Client: The target is PTS sugar transporter subunit IIA from Eubacteriales.

Target sequence: MSELKMKTNEELILLRQTFRDSAQAIGTLANLAKGQGLVEDLYIERIQQRELEYPTGLEMPVPLAIPHIADGCNQPFVSIATLEKPVAFKSMDRSGDDVMVKIIFLFGILDPKSQLAVLRRFAAAFADKEAVERLLAAERPADLLRELNQILEGLLSIG

Starting minibinder: HLTEEELVELIKELKPLVAVTRVRYENALKAWQDYKAQHPGDHKKIGELFWNTERALIKIGAADTALAKAKRQLAAARQ

This is the structural model for those sequences.
């Protein structure tokens, strides 16, 4: 893989959302990506199944989720929702516990090596409570993108 | 807020944890790679081993960040 860049833009960002459950949240973000041709219907179907089988809730200082799958993904991307009310995701630690998530990063990456590199960047970057709180404080998608681009320096292709 | 002495002790505790997280990641990665090579059609088990590798990698990132933060806090306390 040459230099990895994950596509994102204002239309892939939803601020202060309220979702009934994790399935609704994942479906909403995946459909934004489909609307931009980033994923096929297969991605939408399979990411729901993957989250049930391999949950992605993380008890970071600001609890978050990273739902992702490669199937049906046409190019690397990230779509983000900040949540008005926390949404329960099952914990990635296999405990079966709920993580009350405040922000969701839904993404797709085509090859496993690049996926591991991104996950390492996410884990390191989002362990910083103040950095993620600046994302939650964003009032507009453009503000969130600016903060995220600083946190994930070199990883994003904005546009 | 941690005192300078508490930060020194925390850093001493975090350094071996950082090393352990790398060993655990390398073991998980090898298990996934070896199993995939030996049983390429067992997609369910390959997926689970990859998920285990992802979980181990998340712990590396968290441990690295915790150590880096403690070191910055100690440097600030010594100013």
């Amino acid at each position: 893989m040459s230099e990895l860049k994950m596509k994102t833009n204002e239309e892939l960002i939803l601020l202060r959302q309220t979702f009934r459950d994790s399935a609704q949240a994942i479906g909403t973000l995946a459909n934004l990506a489909k609307g931009q041709g980033l994923v096929e219907d297969l991605y939408i179907e399979r990411i729901q199944q993957r989250e049930l089988e391999y949950p992605t809730g993380l008890e970071m200082p600001v609890p978050l989720a990273i739902p992702h799958i490669a199937d049906g993904c046409n190019q690397p991307f990230v779509s983000i929702a900040t949540l008005e009310k926390p949404v329960a995701f099952k914990s990635m630690d296999r405990s079966g516990d709920d993580v009350m998530v405040k922000i969701i990063f839904l993404f797709g990456i085509l090859d496993p090596k690049s996926q591991l590199a991104v996950l390492r960047r996410f884990a390191a970057a989002f362990a910083d409570k103040e950095a993620v709180e600046r994302l939650l404080a964003a009032e507009r998608p453009a503000d969130l993108l600016r903060e995220l681009n600083q946190i994930l320096e070199g990883l994003l292709s904005i546009g | 807020h941690l005192t300078e002495e508490e930060l020194v002790e925390l850093i001493k505790e975090l350094k071996p944890l950082v090393a352990v997280t790398r060993v655990r990641y390398e073991n998980a990665l090898k298990a996934w790679q070896d199993y995939k090579a030996q049983h390429p059609g067992d997609h369910k088990k390959i997926g689970e081993l990859f998920w285990n590798t992802e979980r181990a990698l998340i712990k590396i990132g968290a441990a690295d960040t915790a150590l880096a933060k403690a070191k910055r806090q100690l440097a600030a306390a010594r100013q």

Consultant: All structures and binding effects discussed here are computed predictions, not measurements.

Client: What do Trp32Phe in binder helix 1 and Gly47Phe in helix 2 do?

Consultant: They are predicted to be strongly deleterious. Originally, Trp32 rests on target Pro112 and Gly47 grazes target Tyr54; the variant has no reliable placement. Position 47 may lack room for a ring, though either substitution could be responsible.

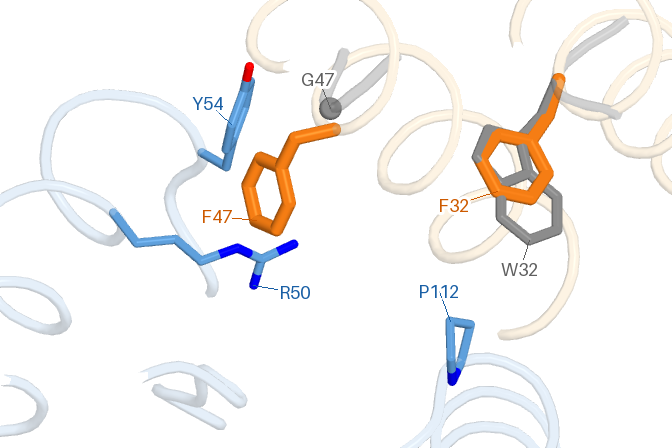
Trp32Phe and Gly47Phe overlaid on the starting pose, with old side chains gray, new ones orange, and target Arg50, Tyr54 and Pro112 blue. In every panel, a dashed line is a polar contact in that particular model; the description keeps to bonds found in a majority of the models.

Client: And Arg55Lys with Ile60Leu, both in helix 2?

Consultant: The pair is predicted to be neutral. Lys55 still touches target Met92 but loses arginine's hydrogen bond to its backbone, along with a possibly repulsive approach to target Arg94. Either residue at 60 scarcely reaches target Arg120.

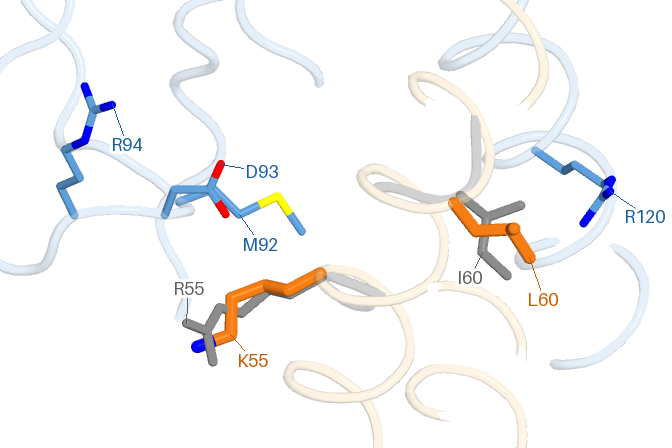
Arg55Lys and Ile60Leu with target Met92, Arg94 and Arg120.

Client: What about Ile58Val in the same helix?

Consultant: Computed binding is about unchanged. Valine gives up target Leu119 but keeps target Leu58, Met92 and Ala123, apparently covering enough of this hydrophobic patch.

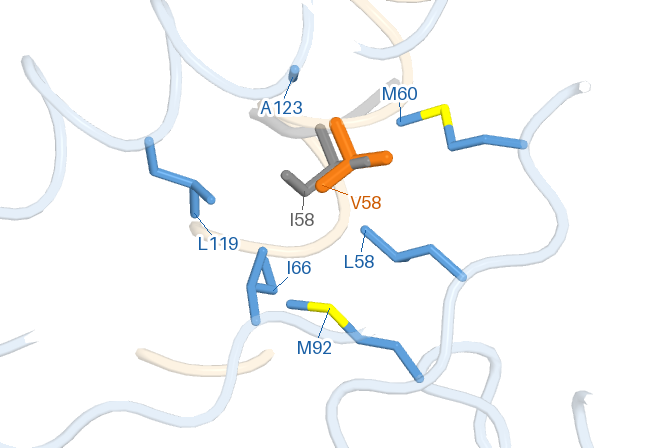
Ile58Val among target Leu58, Met92, Leu119 and Ala123.

Client: How does Gly47Ile with Glu54Gln fare?

Consultant: This design is much less likely to bind, by the model. Glu54, midway along helix 2, forms a salt bridge with target Arg50 and hydrogen bonds with target His68 and Gln115. Lost charge or added bulk at 47 could matter, but the variant's pose is too uncertain to tell.

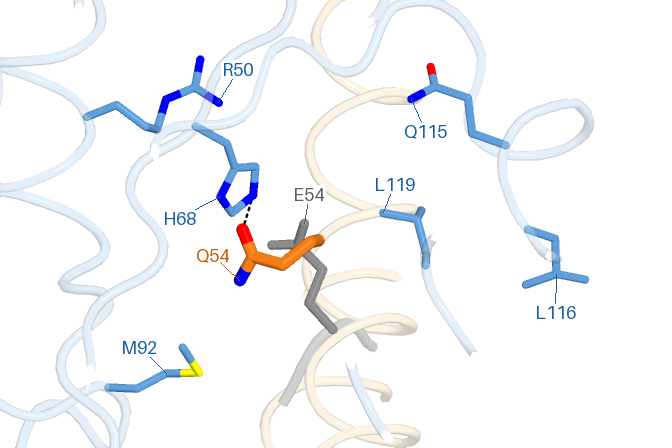
Glu54Gln with target Arg50, His68 and Gln115.

Client: And Gly47Ile with Trp32His?

Consultant: That is computed to be highly unfavorable. The binder sits differently: residue 32 moves from target Pro112 to Asp93, and residue 47 from target Tyr54 to Met60. All these Gly47 replacements suggest crowding, although none is tested alone.

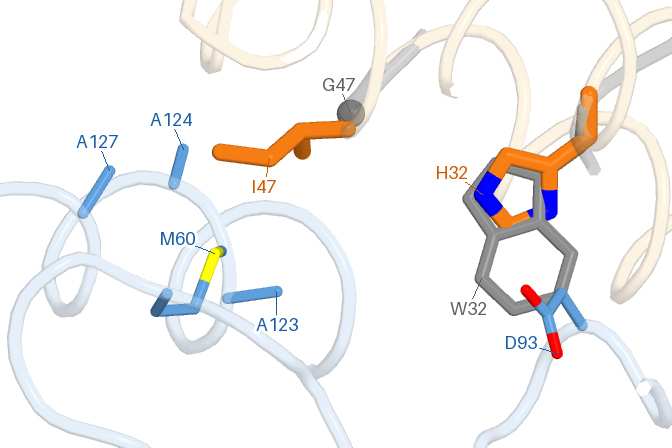
Gly47Ile and Trp32His near target Met60 and Asp93, with the old binder overlaid on the variant's pose.

Client: What does Trp51Ile do in helix 2?

Consultant: It is predicted to destabilize the complex greatly. Trp51 lies against target Tyr54, Pro55, Met92 and Arg94 and hydrogen-bonds to the Pro55 backbone. Isoleucine yields no dependable pose, perhaps because it offers neither a broad ring nor a side-chain donor.

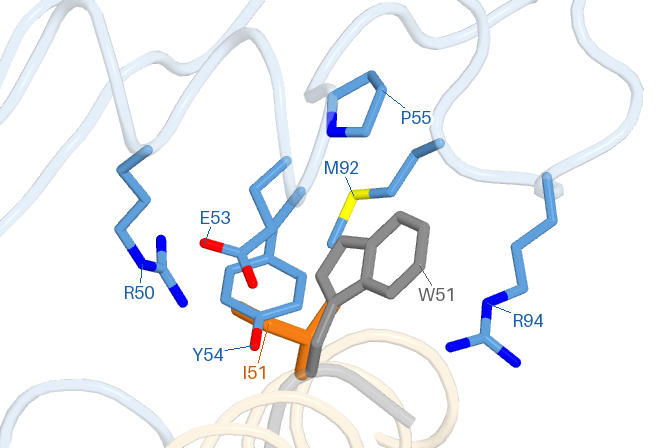
Trp51Ile overlaid on the starting pose beside target Tyr54, Pro55 and Met92.

Client: What about Ile60Phe with Asp64Glu, farther along helix 2?

Consultant: The pair is predicted to be beneficial and becomes the working design. Both original residues only skim target Arg120. Now Phe60 lies against it and the longer Glu64 forms a salt bridge with it. Their separate contributions are unknown.

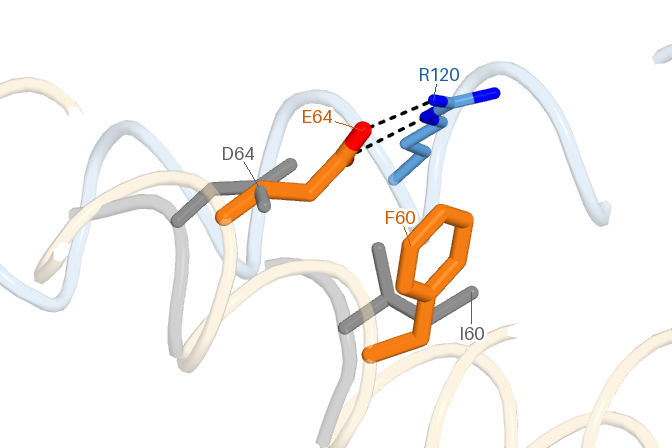
Ile60Phe and Asp64Glu beside target Arg120.

Client: And Trp51Tyr on that background?

Consultant: It is computed to be favorable and is carried forward. Tyrosine preserves tryptophan's contacts and adds a hydrogen bond to the target Met92 backbone. A smaller ring with a polar tip may fit these target loops better.

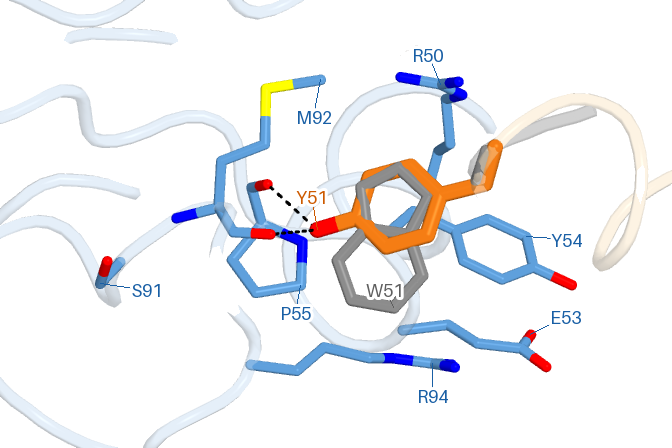
Trp51Tyr among target Tyr54, Pro55, Met92 and Arg94.

Client: What happens next door with Phe50Trp?

Consultant: The prediction is neutral, so Phe50 stays. Both rings contact target Pro112, Gln115 and Leu116. Tryptophan adds a hydrogen bond to Gln115, possibly offset by binder Thr53 losing touch with Leu116.

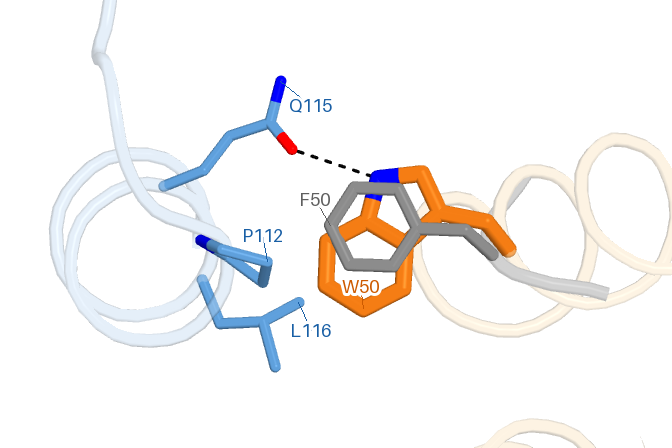
Phe50Trp with target Pro112, Gln115 and Leu116.

Client: And Arg55Ala?

Consultant: The design is about as likely to bind, by the model, and Arg55 stays. Arginine hydrogen-bonds to the backbone of target Met92 and Asp93, whereas alanine hardly reaches Met92. Binder Tyr51 also loses its hydrogen bonds to the target backbone, suggesting that its fit matters more than those bonds.

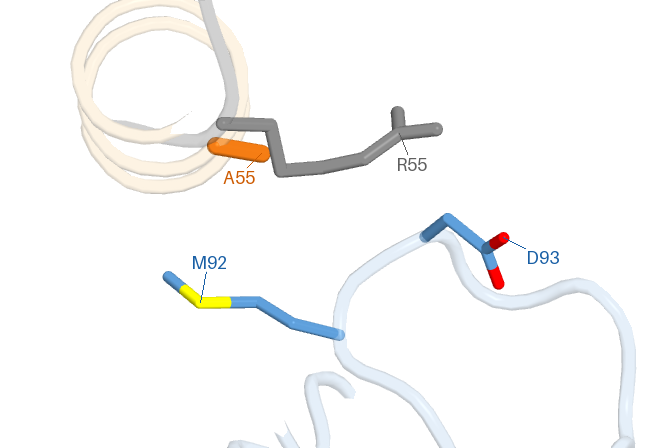
Arg55Ala beside target Met92 and Asp93.

Client: How about Leu57Phe in helix 2?

Consultant: It is predicted to be strongly deleterious. Both side chains touch target Leu116 and Arg120, so the contacts do not explain it. The rigid ring may be too bulky against that target helix.

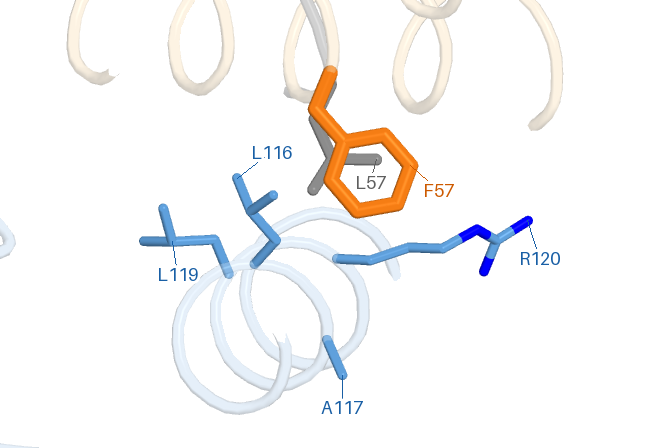
Leu57Phe with target Leu116 and Arg120.

Client: What do Phe50Tyr and Tyr51Glu do together?

Consultant: They are computed to be unfavorable. Tyr50 adds hydrogen bonds to target Gln115 and the Pro112 backbone. Glu51 gains a salt bridge with target Arg50 but loses target Pro55, Met92 and Arg94. Removing the ring plausibly outweighs the polar gains, consistent with Trp51Ile.

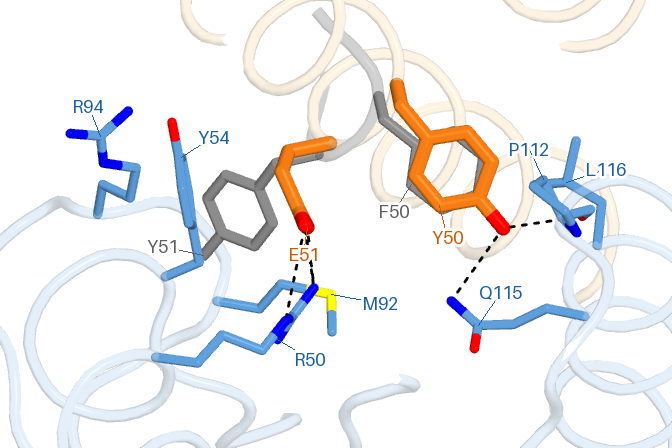
Phe50Tyr and Tyr51Glu with target Arg50, Tyr54, Pro112 and Gln115.

Client: And Glu48Lys with Ala62Ile, both in helix 2?

Consultant: These are predicted to stabilize the complex and join the working design. Lys48 gives up glutamate's salt bridge with target Arg94 and leans on target Tyr54, keeping the backbone hydrogen bond there. Ala62 only brushes target Ala123, while Ile62 reaches target Met60. Added packing at either position could explain the gain.

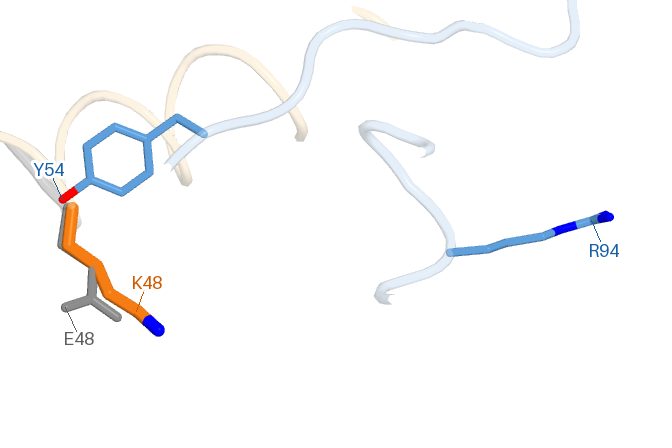
Glu48Lys with target Tyr54 and Arg94.

Client: What about Leu29Phe in helix 1?

Consultant: It is predicted to be neutral and is not kept. Phenylalanine turns a glancing contact with target Leu116 into a fuller one, but binder helix 2 may already cover that residue adequately.

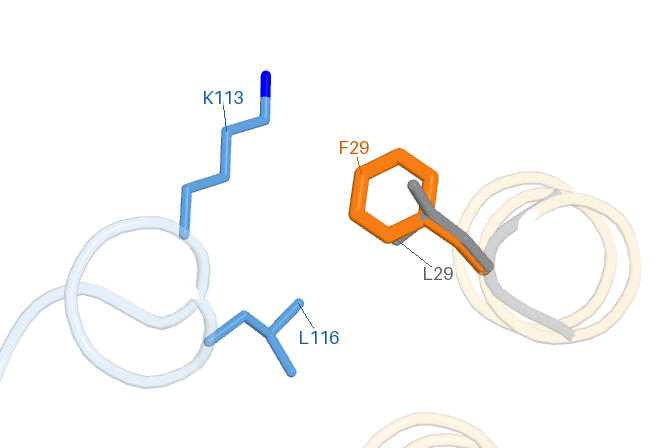
Leu29Phe near target Lys113 and Leu116.

Client: And Ile62Leu?

Consultant: Predicted stability is essentially unchanged, so Ile62 stays. Leucine retains target Met60 and adds target Ala123, suggesting that either branched hydrophobic shape serves.

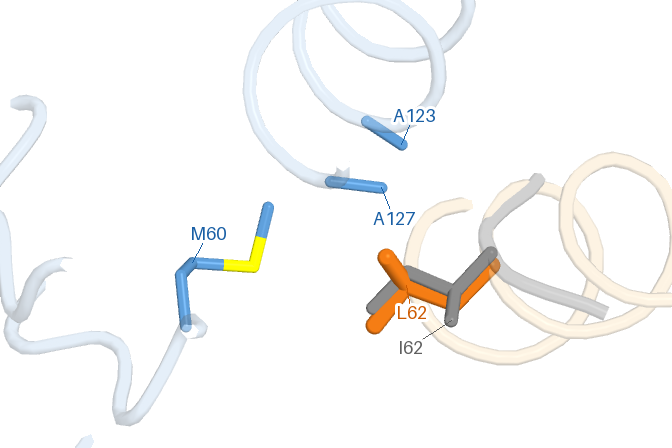
Ile62Leu with target Met60 and Ala123.

Client: How does Glu54Asp with Phe60Asn fare?

Consultant: By the model, it is far less likely to bind. Asp54 keeps target Arg50 and His68 but loses Gln115, and binder Tyr51 no longer nestles against target Pro55 and Met92. Residue 60 here only skims target Arg120 before and after, so the shorter acid is the likelier, though unproven, cause.

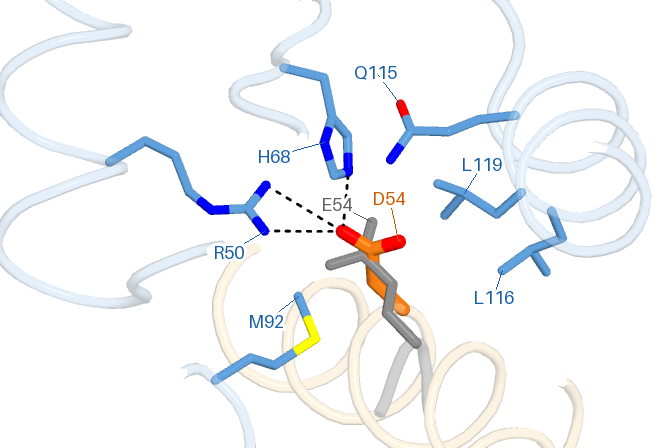
Glu54Asp with target Arg50, His68 and Gln115.

Client: What about Tyr25Leu in helix 1 with Glu54Tyr?

Consultant: The combination is computed to be highly unfavorable, and no trustworthy pose emerges. Binder Tyr25 has only marginal contact with target Leu116, so I suspect mainly the large neutral ring disrupting Glu54's polar network.

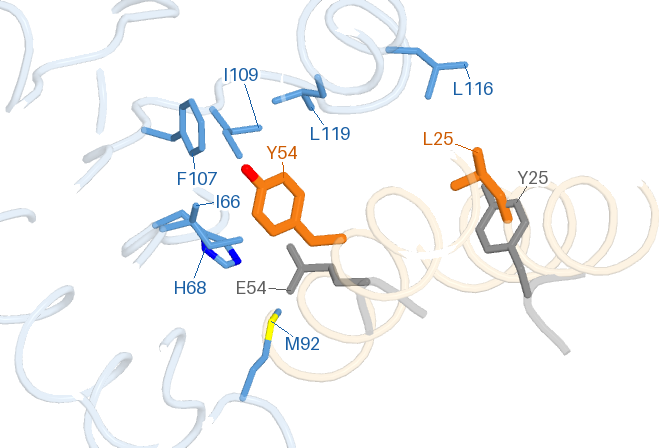
Tyr25Leu and Glu54Tyr with target His68, Leu116 and Leu119.

Client: And Leu57Ala with Ile58Val?

Consultant: The pair is predicted to be neutral and is not adopted. Ala57 largely withdraws from target Leu116 and Arg120, while binder Tyr25 and Glu54 pick up Leu116, perhaps compensating. Val58 keeps target Leu58 and Met92 and adds Ala123. Position 57 seems to tolerate shrinking better than growing.

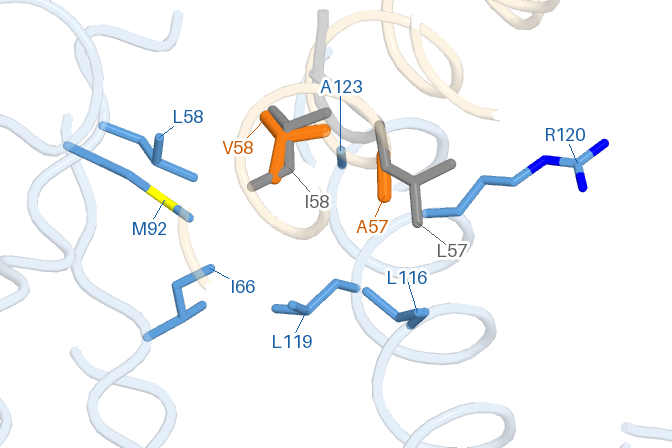
Leu57Ala and Ile58Val with target Leu58, Met92, Leu116, Arg120 and Ala123.

Client: Which design is best overall?

Consultant: The working design with Glu48Lys, Trp51Tyr, Ile60Phe, Ala62Ile and Asp64Glu. It has a confidently predicted interface and is far more likely to bind than the start, by the model.

Its sequence: HLTEEELVELIKELKPLVAVTRVRYENALKAWQDYKAQHPGDHKKIGKLFYNTERALIKFGIAETALAKAKRQLAAARQ

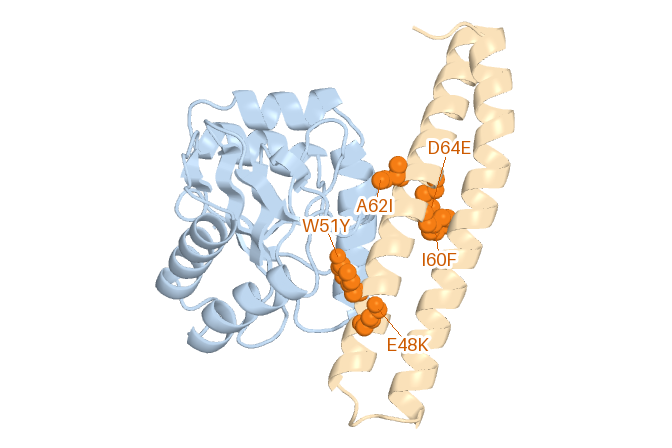
The final complex, with the target pale blue, the binder pale orange and side chains differing from the start as orange spheres.

Client: What does this target want from a binder?

Consultant: The predictions favor an interface carried by binder helix 2. Position 51 wants an aromatic ring, preferably tyrosine, against target Tyr54, Pro55 and Met92. Glutamate at 54 appears to have the charge and reach for target Arg50, His68 and Gln115. Hydrophobic binder residues at 50, 57 and 58 cover target Pro112, Leu116, Leu58 and Met92.

Phe60 with Glu64, near target Arg120, is favored as a pair. So is Lys48 with Ile62, reaching target Tyr54 and Met60, and leucine serves equally at 62. Binder position 55 is tolerant.

The predictions argue against removing the ring at 51 or placing phenylalanine at 57. From paired substitutions only, they also discourage replacing Glu54 or enlarging Gly47. Extra hydrogen bonds alone do not reliably improve predicted binding.